User: A binder for this family 2 glycosyl transferase, from the Terrabacteria group, faces both a strand with polar backbone groups and helices bearing oily and aromatic side chains. How can a nanobody satisfy both?

The target sequence is: MPKYSLIIPIYNEEETIPELYRRVSDVMDSLDDSVELILINDGSRDCSLNLMRELQERDARVCYISFARNFGHQAAVTAGLNFARGQVIVVLDADLQDPPELIPKMIEFWQAGYHVVYAQRTKRKKKVGLNA

The starting nanobody is: QVQLVESGGGLVQAGDSLRVSCAGSGFTFSSYNMGWFRQAPGKEREFVASISSDGSTYYADSVRGRFTISRDNAESMMYLQMNSLKPEDTAVYYCAAARIKYDSRGRLIFIVYWGQGTQVTVSS

This is the structural model for those sequences.
């Protein structure tokens, strides 16, 4: 079972998928545990699905789910969440406005907030006096 | 389509104030934690400020007391009021939206979106 699941909805992104994958795969290599990449084809009409199939064939970490037609971003995210096996799930867009290199920093930042709240409620009683 | 669009950047002089804005669309704005990050040339993107869905705010030490983050959920807007600007505040300022929750199976879910950025330049 992977620790991390990265979910990327895709609609007509044939031009961006190669760079997206290269950058995302580097991030996946840098994470501290096993990662699955879940690509959701939201009914693309270009070569996006063919590219996703090729990625799955050459990288065992990659899976895809394909819709017969476009159902929209939220439906694609929901399908990815239902499929994902990771304990930590990250959803990001395919359009490279969301730099995948920031995923580890975002996890660290938001988990630090969670750790403070989590530790204050149960396991942070010894630690709260030091840094909360 | 989820979009975050920053605006309000510009060229100002040291000591000036500037307000940058972020408009969100394509998601339930009020349920997301919102934040500002910045990136100077040749440097890594760094945290500036955040405001959670419940209104709690957090600031990097370098901006505490000078910057104020706020949000207007009815208009799907987030703001960063930057006072007493310094040349070292020069950067591209990025809006980020994150939803962090546990699902019914106990899994931690991060949904994170970024804007394209707005340039803030502070001349000495």
């Amino acid at each position: 079972m992977p620790k991390y699941s990265l979910i990327i909805p895709i609609y007509n992104e044939e031009e961006t998928i190669p760079e997206l994958y290269r950058r995302v795969s580097d991030v996946m290599d840098s994470l501290d545990d096993s990662v699955e990449l879940i690509l959701i084809n939201d009914g693309s009409r270009d070569c996006s699905l063919n590219l996703m199939r090729e990625l799955q064939e050459r990288d065992a970490r990659v899976c895809y789910i394909s819709f017969a037609r476009n159902f929209g971003h939220q439906a694609a995210v929901t399908a990815g969440l239902n499929f994902a096996r990771g304990q930590v799930i990250v959803v990001l867009d395919a359009d490279l406005q969301d730099p995948p290199e920031l995923i580890p920093k975002m996890i660290e930042f938001w988990q630090a907030g969670y750790h403070v709240v989590y530790a204050q409620r149960t396991k942070r009683k010894k630690k709260v006096g030091l840094n909360a | 389509q989820v979009q975050l669009v920053e605006s309000g950047g510009g060229l100002v002089q040291a000591g000036d104030s500037l307000r940058v804005s972020c408009a969100g669309s394509g998601f339930t704005f009020s349920s997301y934690n919102m934040g500002w990050f910045r990136q100077a040339p040749g440097k890594e993107r760094e945290f500036v400020a955040s405001i959670s869905s419940d209104g709690s705010t957090y600031y990097a030490d370098s901006v505490r007391g000078r910057f104020t983050i706020s949000r207007d959920n009815a208009e799907s807007m987030m703001y960063l009021q930057m006072n007493s600007l310094k040349p070292e505040d020069t950067a591209v300022y990025y809006c980020a939206a994150a939803r962090i929750k546990y699902d019914s199976r106990g899994r931690l879910i991060f949904i994170v979106y970024w804007g394209q950025g707005t340039q803030v330049t502070v001349s000495s």

Model: All structures and binding effects here are computed, not measured. Numbering is sequential along each chain, not by antibody convention. In the starting design, our first reference, CDR3 residues L108, F110 and V112 pair backbone to backbone with target Q87, I89 and V91. Binder N33, A98, I100 and F110 gather around target W110, while framework E44 forms a salt bridge with target K105.

User: Does L108I make the nanobody a weaker binder?

Model: Yes, it is predicted to be weaker. The leucine's backbone hydrogen-bonds with target Q87 and I89. The variant has no reliable pose, so contacts cannot explain the loss.

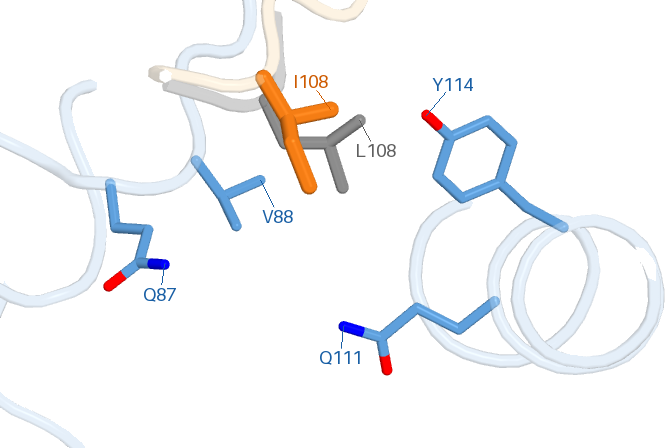
L108I near target Q87, V88, Q111 and Y114, with the old side chain gray, the new one orange and target residues blue. Dashes in these pictures mark polar contacts in a single prediction; the text goes by what most predictions agree on, which may be fewer bonds.

User: Is V112N stronger or weaker than the reference?

Model: Much stronger, by prediction, and it becomes the reference. In CDR3, valine pairs with the backbone of target V91 and touches M106, whereas asparagine hydrogen-bonds to target W110. Binder I100 and L108 also reach target Q111, and framework W114 gains a backbone hydrogen bond to target Q97, though binder Y113 loses its bond to target H73. A short amide may suit the tryptophan's ring NH.

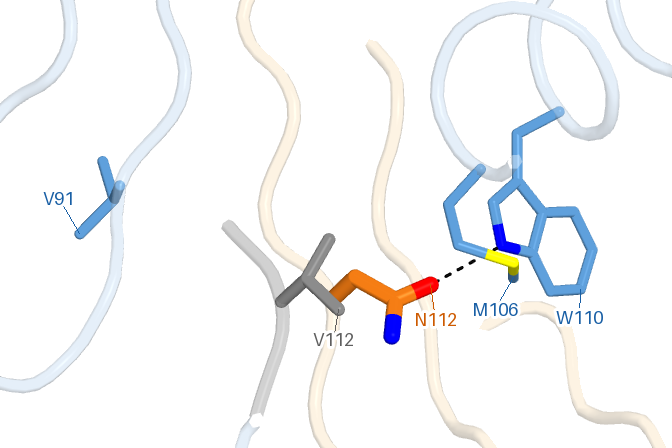
V112N with target V91, M106 and W110.

User: Would you keep I100F or drop it?

Model: Drop it; predicted binding suffers. This CDR3 isoleucine rests against target W110 and Q111, and phenylalanine adds I107. However, binder F110 and I111 lose contacts with target V91, and binder N112 loses its hydrogen bond. The larger ring seems to gain contact at the expense of strand pairing.

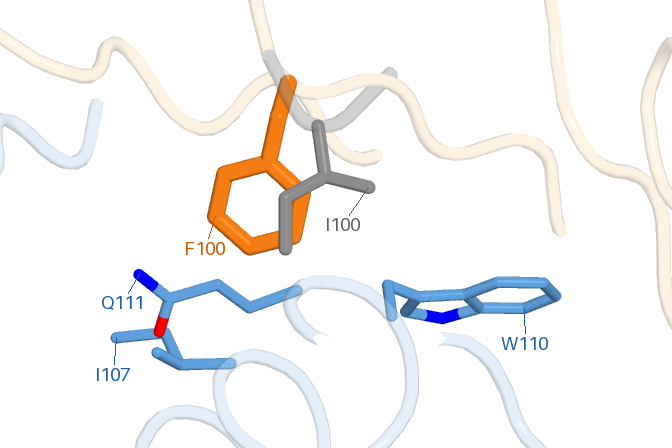
I100F with target I107, W110 and Q111, the old binder laid onto the new pose.

User: Does G35F reduce the hold on the target?

Model: Yes, the modelled hold is greatly reduced. The CDR1 glycine only grazes target W110. Phenylalanine reaches target M106 and F109, but the nanobody shifts and loses its salt bridge to target K105. There is probably too little room for a ring in the original arrangement.

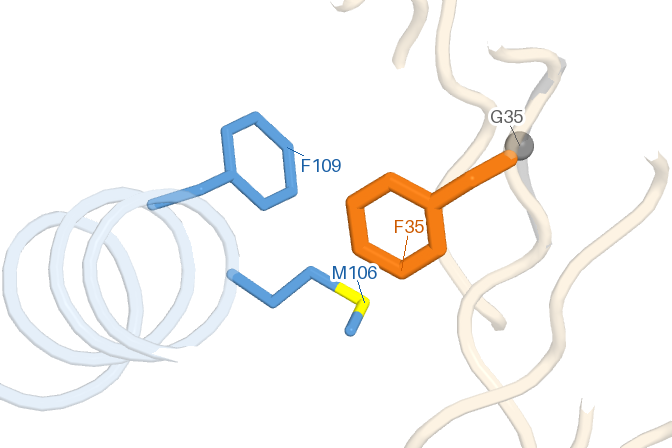
G35F with target M106 and F109, the old binder laid onto the new pose.

User: Does N33L weaken binding?

Model: Yes, predicted binding is far weaker. Both side chains lie against target W110 from CDR1, and binder I100 loses touch with target Q111. That modest change does not explain so large a penalty.

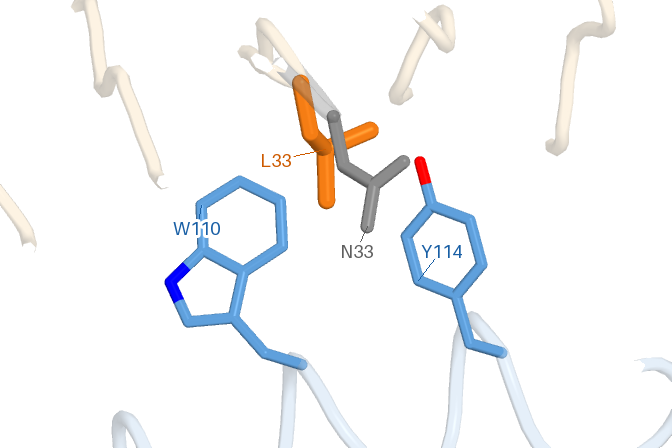
N33L with target W110 and Y114.

User: Is N112Q a stronger or weaker binder than the reference?

Model: Much weaker, as computed. Glutamine lies against target M106 instead of hydrogen-bonding to W110, and framework W114 loses its bond to target Q97. The amide remains, so the extra methylene probably carries it out of position.

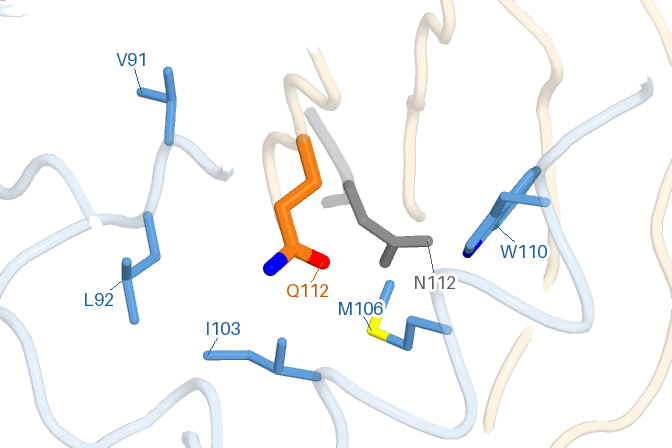
N112Q with target V91, M106 and W110.

User: Should A98S be kept or dropped?

Model: Dropped; expected binding falls sharply. The CDR3 alanine sets its methyl group against target W110. A hydroxyl could be costly to bury there, but with no trustworthy pose for the variant, that remains a guess.

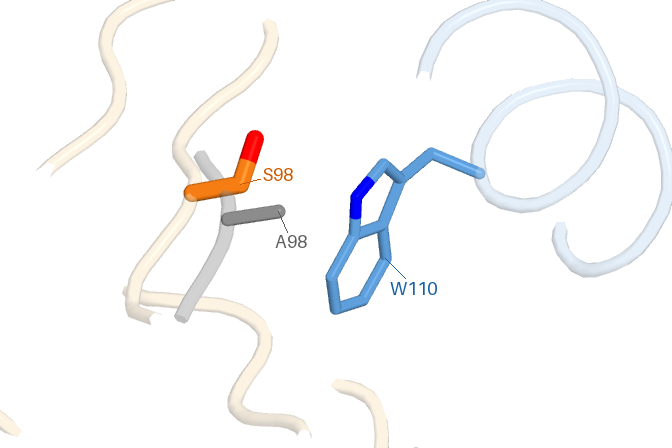
A98S with target W110.

User: Does Y58R loosen the hold?

Model: No, the predicted hold becomes firmer, and Y58R joins V112N in the reference. The CDR2 tyrosine has no consistent target contact, while arginine lies against target F109, although binder I100 leaves target W110. Arginine is long and its flat, positive tip suits aromatic rings, which may account for the gain.

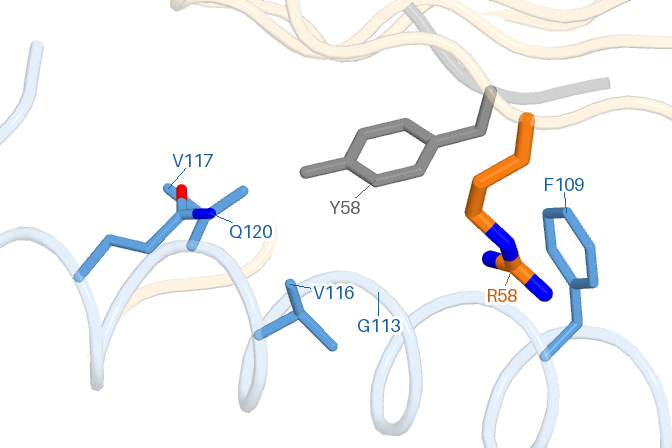
Y58R with target F109, G113, V117 and Q120.

User: With R58 in place, does N33L make a weaker binder?

Model: Yes, again far weaker in the prediction. Leucine touches target W110, as asparagine does. Binder R58 gains a hydrogen bond to the backbone of target F109, and binder I100 trades target Q111 for W110. The cause remains unclear, but the repeated loss suggests that asparagine's polarity or shape matters.

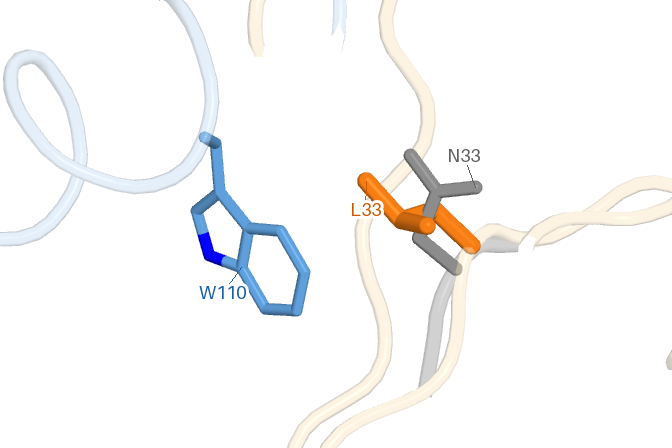
N33L with target W110.

User: And is G35F stronger or weaker than this reference?

Model: Predicted to be much weaker. Where glycine skims target W110, phenylalanine again meets M106 and F109, the pose moves and the salt bridge breaks. Framework F37 also loses target F109, and binder S50 loses target W110. Crowding is a plausible cause in both backgrounds.

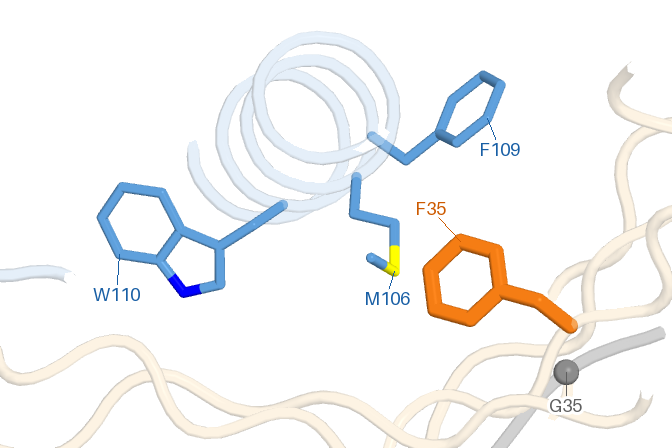
G35F with target M106, F109 and W110.

User: Would you keep L108E?

Model: Drop it; computed binding suffers badly. Glutamate preserves the backbone pairing with target Q87 and I89 and hydrogen-bonds to Q111, but gives up leucine's packing against target V88 and Q111. The new bond probably cannot repay the lost nonpolar contact and the cost of drawing a charge away from water.

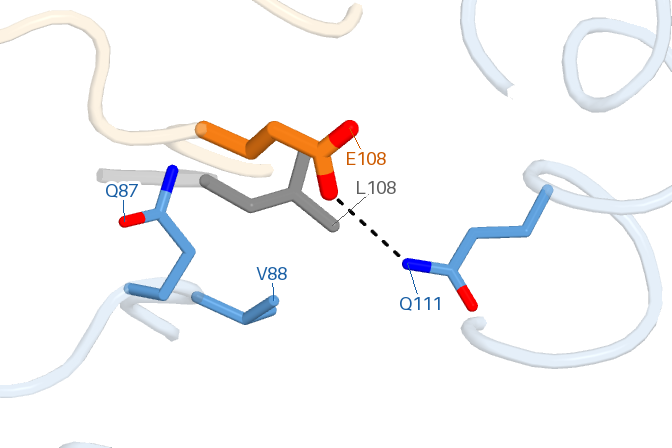
L108E with target Q87, V88 and Q111.

User: Does R107M reduce how well the nanobody holds on?

Model: Yes, the predicted hold is much reduced. This CDR3 arginine hydrogen-bonds to the backbone of target L81 and A84. Methionine keeps contact with target I89 and adds G86 and Q87, but its side chain cannot donate those bonds. Binder R105 picks up target A84, while binder N112 loses its bond to target W110. Arginine appears to anchor the loop in a way that packing cannot replace.

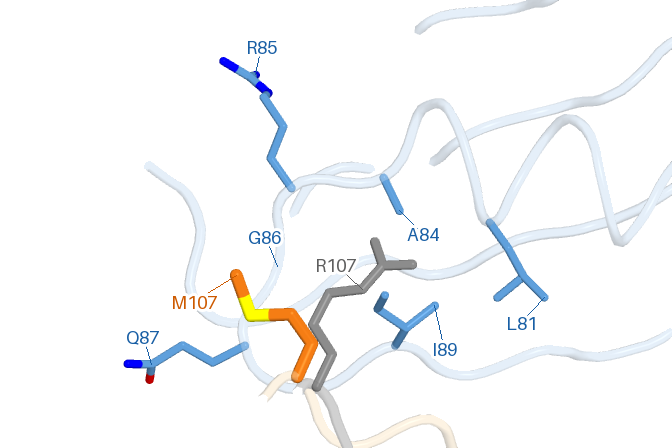
R107M with target L81, A84, G86, Q87 and I89.

User: Does L108M make it a weaker binder?

Model: Not weaker, just about equivalent by prediction, so the reference keeps leucine. Methionine retains the backbone pairing and contact with target Q111, but not V88. Binder N112 loses its hydrogen bond, perhaps offset by new packing such as framework W114 against target P99. This position seems to accept a nonpolar side chain that, unlike isoleucine, does not branch beside the backbone.

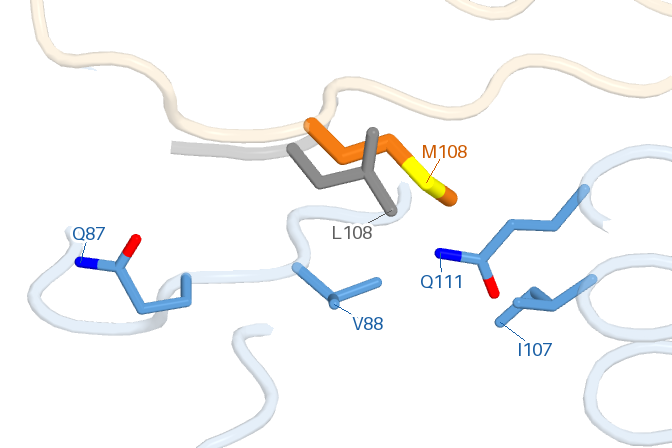
L108M with target Q87, V88, I107 and Q111.

User: Is R58F stronger or weaker than the reference?

Model: Weaker, as modelled. Phenylalanine gives up arginine's contact with target F109 and, like the original tyrosine, finds no lasting partner. That supports the idea that reach or charge matters more here than an aromatic ring.

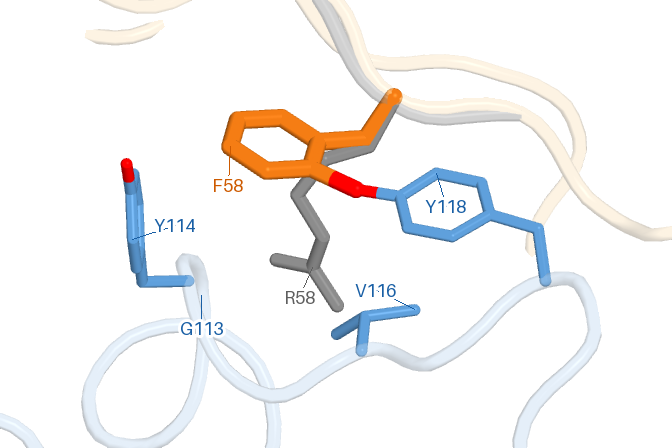
R58F with target G113, Y114, V116 and Y118, the old binder laid onto the new pose.

User: Keep or drop Y113I?

Model: Drop it; predicted binding is far worse. The CDR3 tyrosine only brushes target D93 and D98, and isoleucine makes no stable contact. Nearby, binder N112 loses its bond to target W110, and binder F110 exchanges target M106 for V88 and Q111. Tyrosine may therefore help by positioning its neighbours.

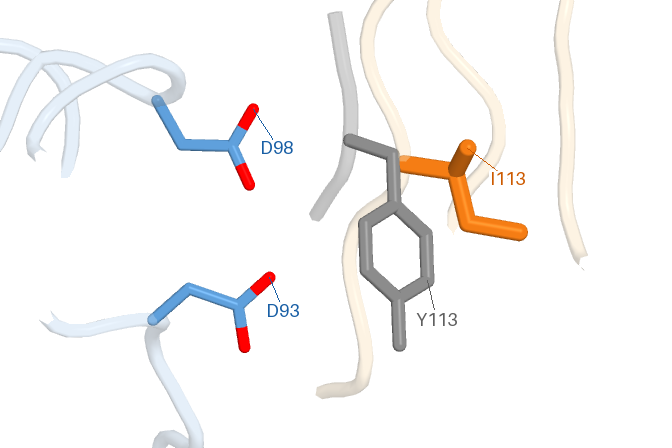
Y113I with target D93 and D98.

User: Does I100K lessen the hold?

Model: Yes, the expected hold is far weaker. In the reference, isoleucine nestles against target Q111 and Y114. Lysine may bring an unwelcome charge, but there is no dependable pose to show what happens.

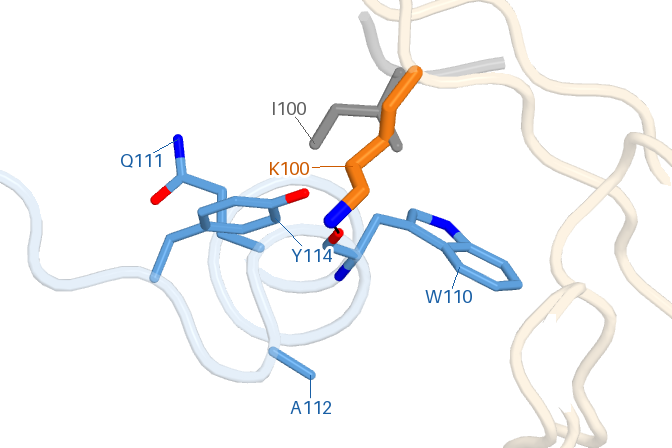
I100K with target W110, Q111 and Y114.

User: Which design comes out best overall?

Model: V112N+Y58R, which is predicted to bind far better than the start and has a confidently modelled interface.

Its sequence is: QVQLVESGGGLVQAGDSLRVSCAGSGFTFSSYNMGWFRQAPGKEREFVASISSDGSTRYADSVRGRFTISRDNAESMMYLQMNSLKPEDTAVYYCAAARIKYDSRGRLIFINYWGQGTQVTVSS

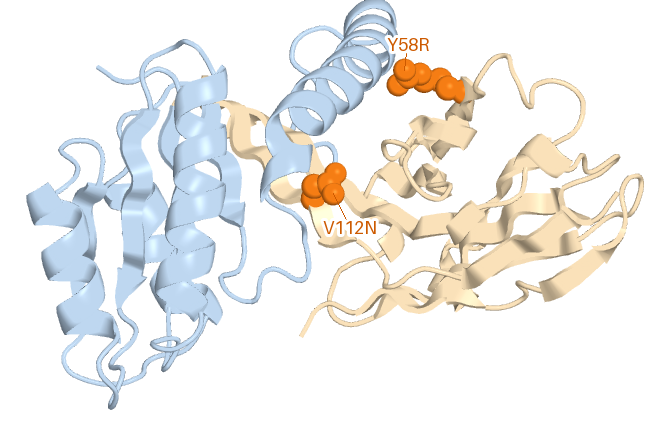
The whole final complex, with the target pale blue, the binder pale orange and the side chains of V112N+Y58R as orange spheres.

User: So what does this target want from a binder?

Model: The predictions favor a CDR3 that pairs with the target's strand through the backbones of binder L108 and F110, with arginine at binder position 107 bonding to the target backbone and leucine or methionine at 108. Around target W110, they favor binder asparagines at 33 and 112, alanine at 98 and glycine at 35, with isoleucine at 100 nearby. Arginine at binder position 58 suits target F109, and tyrosine is worth retaining at binder position 113 despite its light contact. Framework F37, R45, F47 and W114 cover the target's L102, M106 and F109, beside the salt bridge from binder E44, though no variant tests these directly.

On the binder, the predictions disfavor phenylalanine at 35, 58 or 100, lysine at 100, glutamate or isoleucine at 108, a hydroxyl at 98 and a longer amide at 112. They also disfavor the oily replacements tried at 33 and 107: even on a surface this hydrophobic, a well-placed polar group can be the better predicted fit.